The starting design was a 63-residue minibinder that lay against shikimate kinase from Alkalibacterium mainly through its second and third helices and its C-terminal tail.

Target sequence: MTNILLIGLTGSGKTTVGQALSEQLNLTFTDMDAYIEERAGQRIPVLFEKGENHFRELESKACRELAQQSGQVISTGGGAVVRQENHPWLKQDSFIIWLNRPVEQIARDIDTGHRPLLKDGVDRLYALYAKRKDLYAELADLVVDNSGSLEETLELILSQLPETLRKGDKR

Starting design: MSREEIAREMEELLEEYRRQNSEEEYRRFARRLREGIAHMSDDDLFEEYISFHFDIFRGPWLR

Here is the predicted structure of the unmutated complex.
Amino acid sequence: MTNILLIGLTGSGKTTVGQALSEQLNLTFTDMDAYIEERAGQRIPVLFEKGENHFRELESKACRELAQQSGQVISTGGGAVVRQENHPWLKQDSFIIWLNRPVEQIARDIDTGHRPLLKDGVDRLYALYAKRKDLYAELADLVVDNSGSLEETLELILSQLPETLRKGDKR
Amino acid sequence: MSREEIAREMEELLEEYRRQNSEEEYRRFARRLREGIAHMSDDDLFEEYISFHFDIFRGPWLR
């Protein structure tokens, strides 16, 4: 059974949309970063303590392990797509959705928190988007605008999912 | 944002983490986080800063 993968920037709504989508389709929801942390017993920044390659190996291992499972909606880490080594595993028996949320909305969500993002942090988000947008577009089977409500985003996804994914999920 | 600015913002987030956790847990986590930061690329560090901001203030629902 095919996995559904959500890719996109941190703050694009992958976890929220992924959880809601998995409930609609009666599939397991997996947050890849949480999966890595649970198996390692450490928070991701701590995993970098032994060097960047140490974390990247754990990330690649998670990609391979999750690719051997089925019937999941997976929220990927923002950077998991950057390393070419991961692409075959991300594409294996999967349907990849790019949640494309406008940078200004990501920034607005941060601003409504207790500590707003500085102006040059917003500029940094735009720079990161510019670096990643072509890669997300190349990997994605479906691009979904996540600028509206959760319900609107789910409708866009569900109306464009292959019929086999909808039918298989309702067994 | 430069690495130095991100690191400074991360220290502010660590102060909020300190308020939510025991002093011993804070000290252990902060030491290891600072060491981990030294090994991150600029993009990884920025993404972790954004993610940590959501973890501290909003929860993971927007990641």

The binder's second helix covered the target's stretch from Gln42 to Gly51. Its third helix set hydrophobic side chains against the target's Thr10, Ile110 and Leu125, and acidic ones against Arg43, Arg56, Arg124, Lys131 and Arg132. The tail ran along the target's Gly11 to Thr16. All structures and effects described here came from computation, and none from experiment.

## Mutant 1: Asp44Thr

The Asp44Thr mutant looked like an improvement in predicted binding. On the binder's third helix, Asp44 had formed a salt bridge with the target's Arg56 but sat close to the like-charged Glu52. Threonine hydrogen-bonded to both and still packed on Phe48, while the binder's Ser41 also bonded to Glu52. A neutral hydroxyl probably suited this mixed-charge patch better than an acid. The change was carried forward.

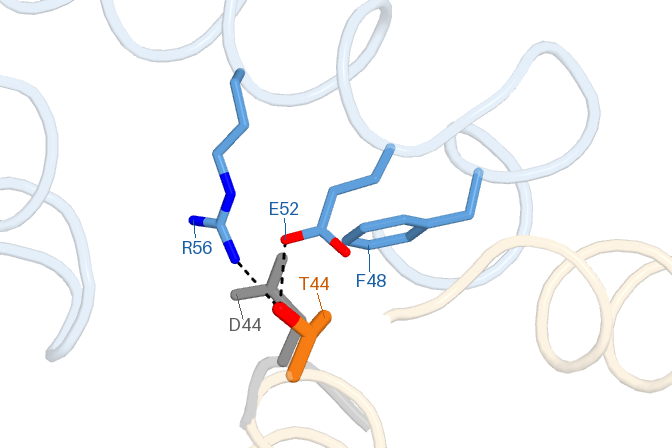
Asp44Thr beside the target's Phe48, Glu52 and Arg56, with the old side chain in gray, the new one in orange and target residues in blue. Only one of the repeated predictions is pictured each time, with dashes for its possible hydrogen bonds; the description keeps to bonds found in a majority of the models.

## Mutant 2: Glu47Lys

Applied to the running best, Glu47Lys was predicted to disfavor binding strongly. This third-helix glutamate had paired with the target's Arg132, whereas lysine paired with Asp33 instead. The new salt bridge did not compensate, perhaps because it came with a positive charge in a site bordered by arginine. Glu47 stayed.

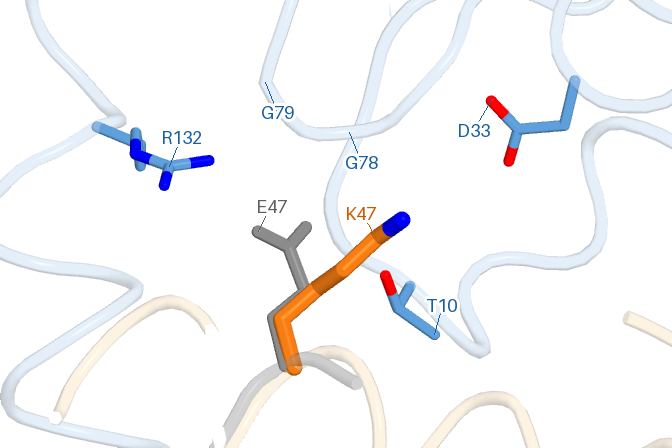
Glu47Lys with the target's Thr10, Asp33, Gly78, Gly79 and Arg132.

## Mutant 3: Arg63Glu

With Arg63Glu introduced, the computed verdict for binding was essentially no change. In the running best, the binder's terminal arginine made a backbone hydrogen bond to the target's Gly11 and a salt bridge with Asp33. Glutamate bonded through its backbone to Lys14 and put a like charge near Asp33. New packing by the binder's Trp61 on the target's Gly13 and Val17 may have offset that repulsion. The change was not kept.

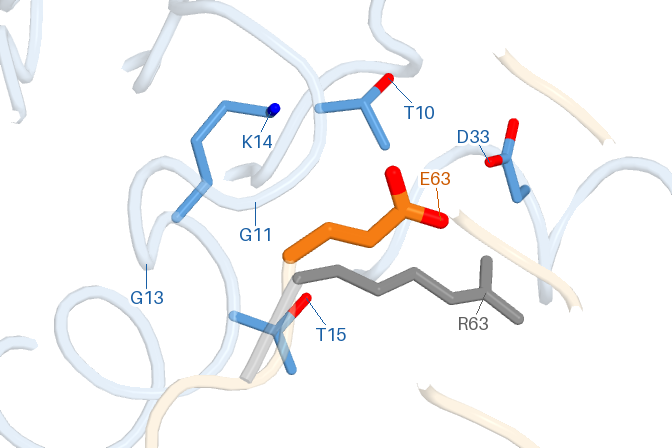
Arg63Glu with the target's Thr10, Gly11, Gly13, Lys14, Thr15 and Asp33.

## Mutant 4: Phe46Leu

Following Phe46Leu, the modelled complex was about equally stable. Phenylalanine on the third helix had packed against the target's Arg124 and Leu125. The smaller leucine reached only Arg124, but the binder's Ile50 took up contact with Leu125, suggesting that neighboring hydrophobic residues could share this surface. Phe46 was retained.

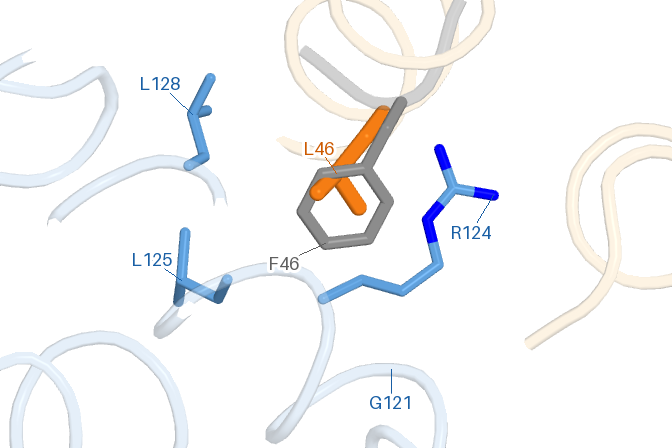
Phe46Leu with the target's Gly121, Arg124, Leu125 and Leu128.

## Mutant 5: Glu12Asn

The Glu12Asn mutant looked like a wash in the predictions and was set aside. On the first helix, asparagine preserved the glutamate's packing against the target's Arg115 but lost its salt bridge. That charge pair apparently added little.

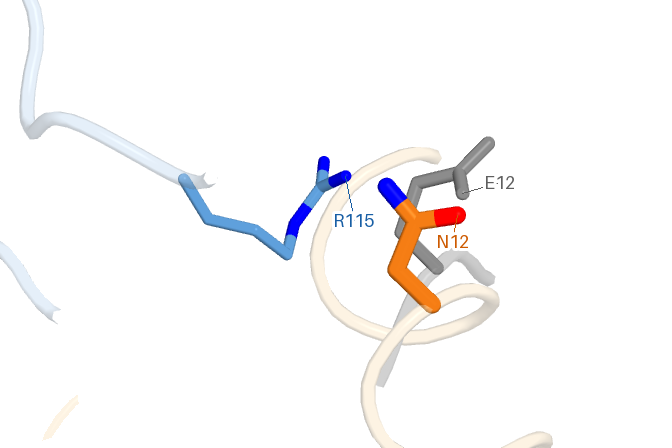
Glu12Asn beside the target's Arg115.

## Mutant 6: Arg63Asn

Applied to the running best, Arg63Asn favored binding in the model. The tail gave up arginine's links to the target's Gly11 and Asp33. In exchange, asparagine made backbone hydrogen bonds with Gly13 and Lys14, packed on Lys14 and Thr15, and bonded to Thr15 and the backbone of Thr76. The binder's Trp61 also settled against the target's Gly13, Val17 and Arg101. A short amide that both donates and accepts hydrogen bonds plausibly fitted this polar site better than either charged residue. This mutant became the running best.

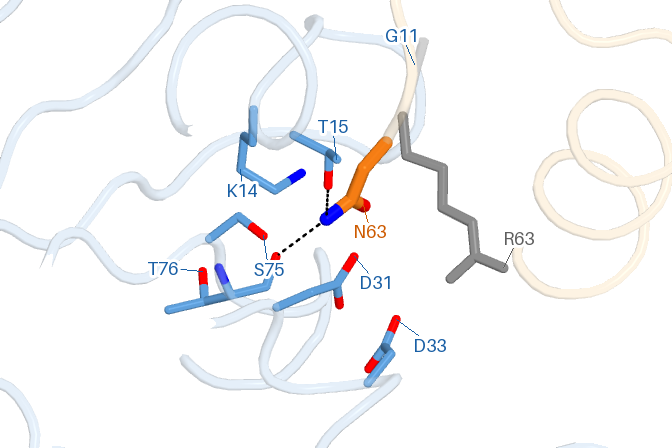
Arg63Asn with the target's Gly11, Lys14, Thr15, Asp31, Asp33, Ser75 and Thr76.

## Mutant 7: Arg32Ser

When Arg32Ser was introduced, predicted binding stayed about the same. From the second helix, arginine had hydrogen-bonded to the target's Gln42 and formed a salt bridge with Glu49. Serine still packed on Val46, added Pro45 and hydrogen-bonded to Glu49, which seemed an even trade. Arg32 remained.

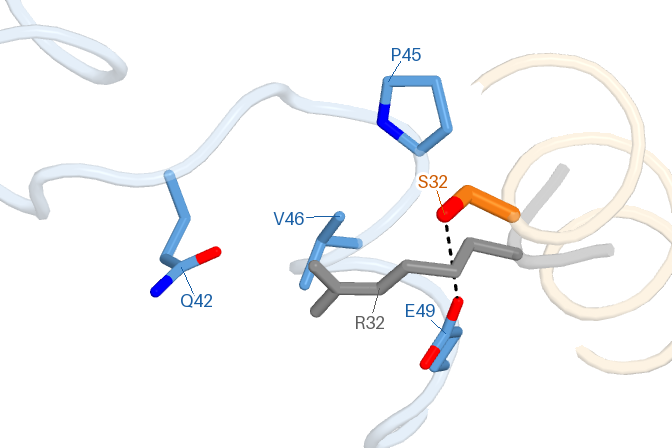
Arg32Ser with the target's Gln42, Pro45, Val46 and Glu49.

## Mutant 8: Phe29Trp

Following Phe29Trp, the complex was predicted to be less stable. The larger ring on the second helix kept phenylalanine's contact with the target's Arg43 and added Pro45. Elsewhere, the binder's Met1 left the target's Asp120 and Gly121, and the first helix picked up other contacts. The extra bulk may have shifted how the binder sat, though the contacts gave no clear cause. The change was dropped.

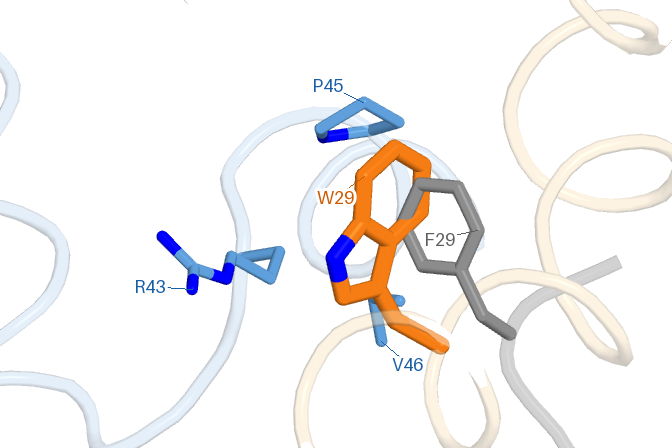
Phe29Trp with the target's Arg43, Pro45 and Val46.

## Mutant 9: Asp43Ile

The Asp43Ile mutant looked like an even exchange for modelled binding and was not adopted. This third-helix aspartate had formed salt bridges with the target's Arg124 and Lys131 and touched Leu128. Isoleucine only packed on Lys131, while the binder's Ile6 came against Arg124. Nonpolar contact with these long side chains may have substituted for the charge pairs.

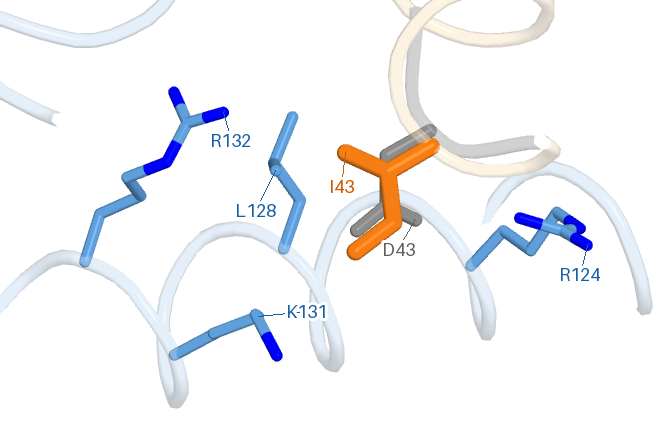
Asp43Ile with the target's Arg124, Leu128, Lys131 and Arg132.

## Mutant 10: Asp55Pro

Applied to the running best, Asp55Pro was expected to disfavor binding. Aspartate had paired with the target's Arg43, but proline found no lasting partner, and the binder's Met1 slipped away from the target's Asp120. Proline lacks the backbone NH that a helix uses, so it may also have distorted the third helix. Asp55 stayed.

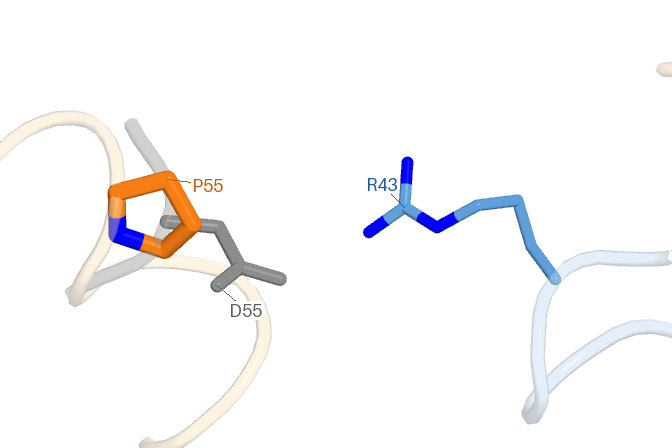
Asp55Pro beside the target's Arg43.

## Mutant 11: Glu48Arg

With Glu48Arg in place, the predicted verdict was no real change. Glutamate on the third helix had packed on the target's Phe48. Arginine did likewise, adding contact with Ile44 and a salt bridge with Asp33. The gains may have been canceled by the cost of ordering a long, charged side chain. The running best stood.

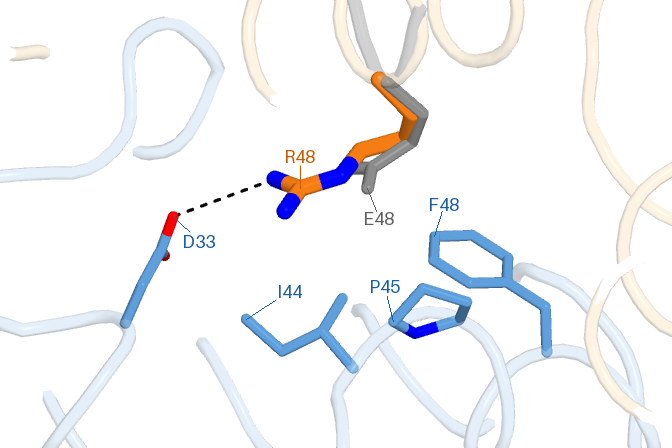
Glu48Arg with the target's Asp33, Ile44, Pro45 and Phe48.

## Mutant 12: Asp55Tyr

Following Asp55Tyr, the computed complex was about as stable as before. Tyrosine replaced the salt bridge to the target's Arg43 with packing against the same residue. The charge therefore seemed dispensable, and proline's penalty more likely reflected its backbone or its loss of all contact. Tyrosine was not carried forward.

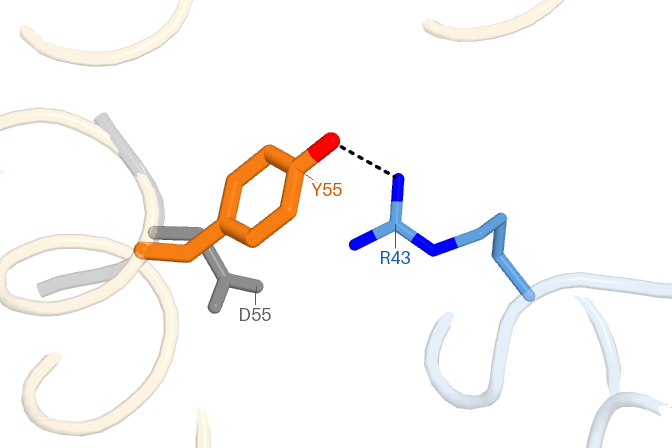
Asp55Tyr beside the target's Arg43.

## Mutant 13: Glu47Gln

The Glu47Gln mutant looked like a wash for predicted binding. Glutamine lost the packing on the target's Leu128 and turned the salt bridge with Arg132 into a hydrogen bond. Set beside the lysine result, this suggested that the position needed a partner compatible with Arg132, though not necessarily a negative one. Glu47 again remained.

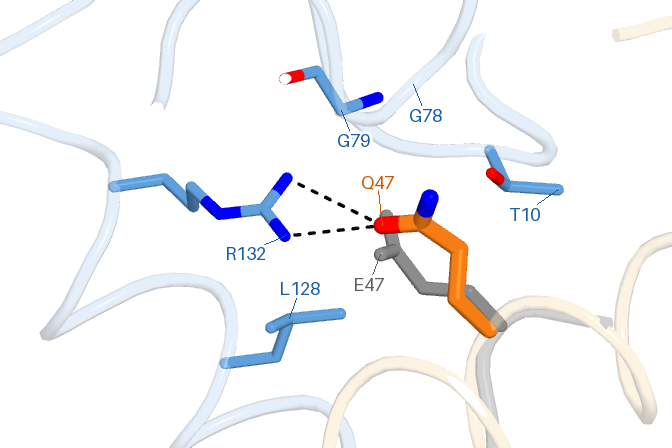
Glu47Gln with the target's Thr10, Gly78, Gly79, Leu128 and Arg132.

## Mutant 14: Met1Asp

Applied to the running best, Met1Asp was roughly binding-neutral in the model and was not kept. The N-terminal methionine had touched the target's Asp120, Gly121 and Arg124, whereas aspartate held no steady contact. The binder's Asp42 and Asp43 also let go of Arg124, while its Tyr49 engaged the target's Leu118. Met1 thus seemed expendable, making its displacement an unlikely sole explanation for earlier losses.

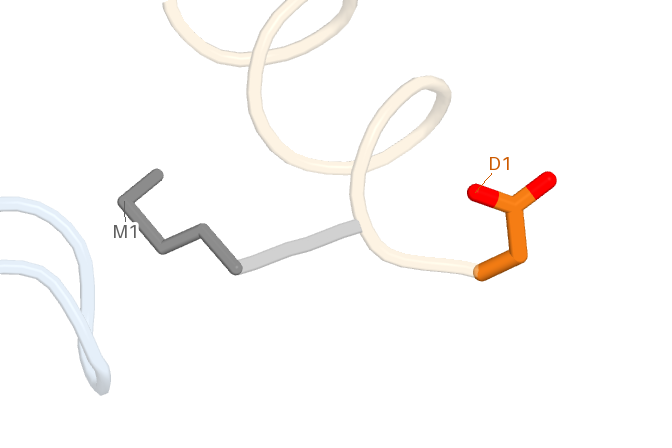
Met1Asp, with the old binder laid onto the new pose and no target residue close enough to draw.

## Mutant 15: Leu33Ala

When Leu33Ala was introduced, the computed verdict for binding was improvement. Leucine on the second helix had packed against the target's Pro45, whereas alanine only grazed Pro45 and Val46. The binder's Asn63 gained a hydrogen bond to the target's Ser75, but that bond had also appeared in neutral mutants. Less bulk may have eased the fit, although the contacts did not explain the gain. The change was carried forward.

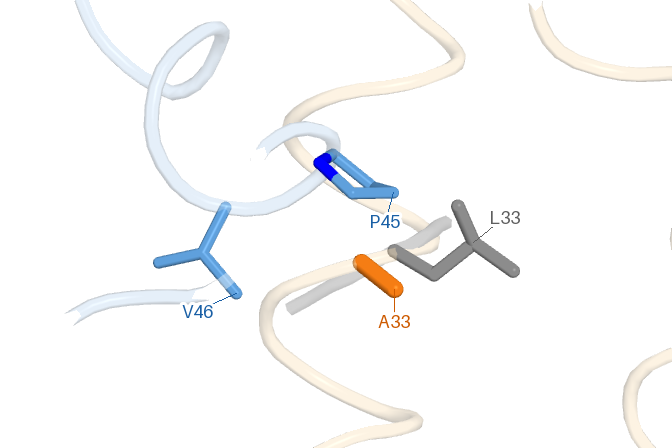
Leu33Ala with the target's Pro45 and Val46.

## Mutant 16: Ile50Asn

Following Ile50Asn, the complex was predicted to be far less stable. Isoleucine on the third helix had packed against the target's Thr10 and Ile110, while asparagine only brushed them and Arg115. The binder's Glu9 also lost its salt bridge with Arg115, and its Met1 lost contacts. An amide probably could not replace the hydrophobic packing here. Ile50 stayed.

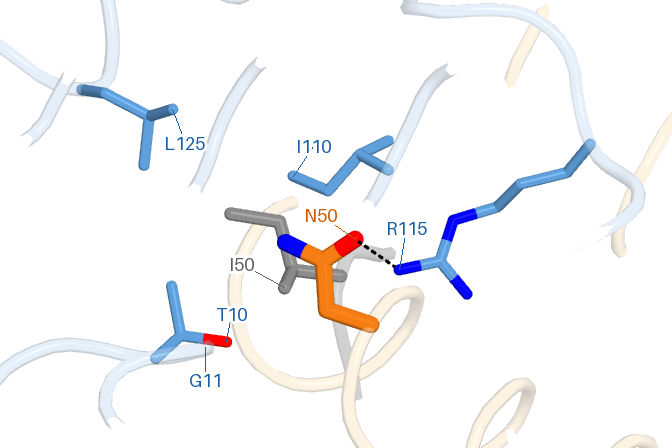
Ile50Asn with the target's Thr10, Gly11, Ile110, Arg115 and Leu125.

## The resulting design

The best design combined Asp44Thr, Arg63Asn and Leu33Ala. Its predicted binding was far better than the start's, and its interface was modelled with confidence.

Final design: MSREEIAREMEELLEEYRRQNSEEEYRRFARRAREGIAHMSDDTLFEEYISFHFDIFRGPWLN

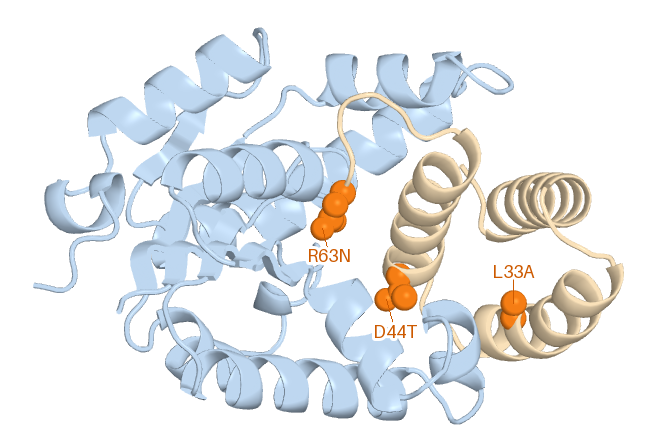
The final complex, with the target in pale blue, the binder in pale orange and the side chains that differ from the start as orange spheres.

## What the target wanted

On the binder's third helix, the predictions favored hydrophobic Ile50 against the target's Thr10 and Ile110, glutamate or glutamine at position 47 facing Arg132, and neutral Thr44 bridging Glu52 and Arg56. In the tail, they favored a short amide at position 63, bonded to the target's Gly13 through Thr15, with the binder's untested Trp61 packed nearby. On the second helix, they preferred alanine to leucine at position 33 and phenylalanine to tryptophan at 29, both facing the target's Pro45 region.

Salt bridges from binder positions 12, 32, 43 and 55 appeared replaceable one at a time, and adding one at 48 brought no predicted gain. The changes to avoid were lysine at 47 and polar asparagine at 50 above all, followed by proline at 55 and extra bulk at 29.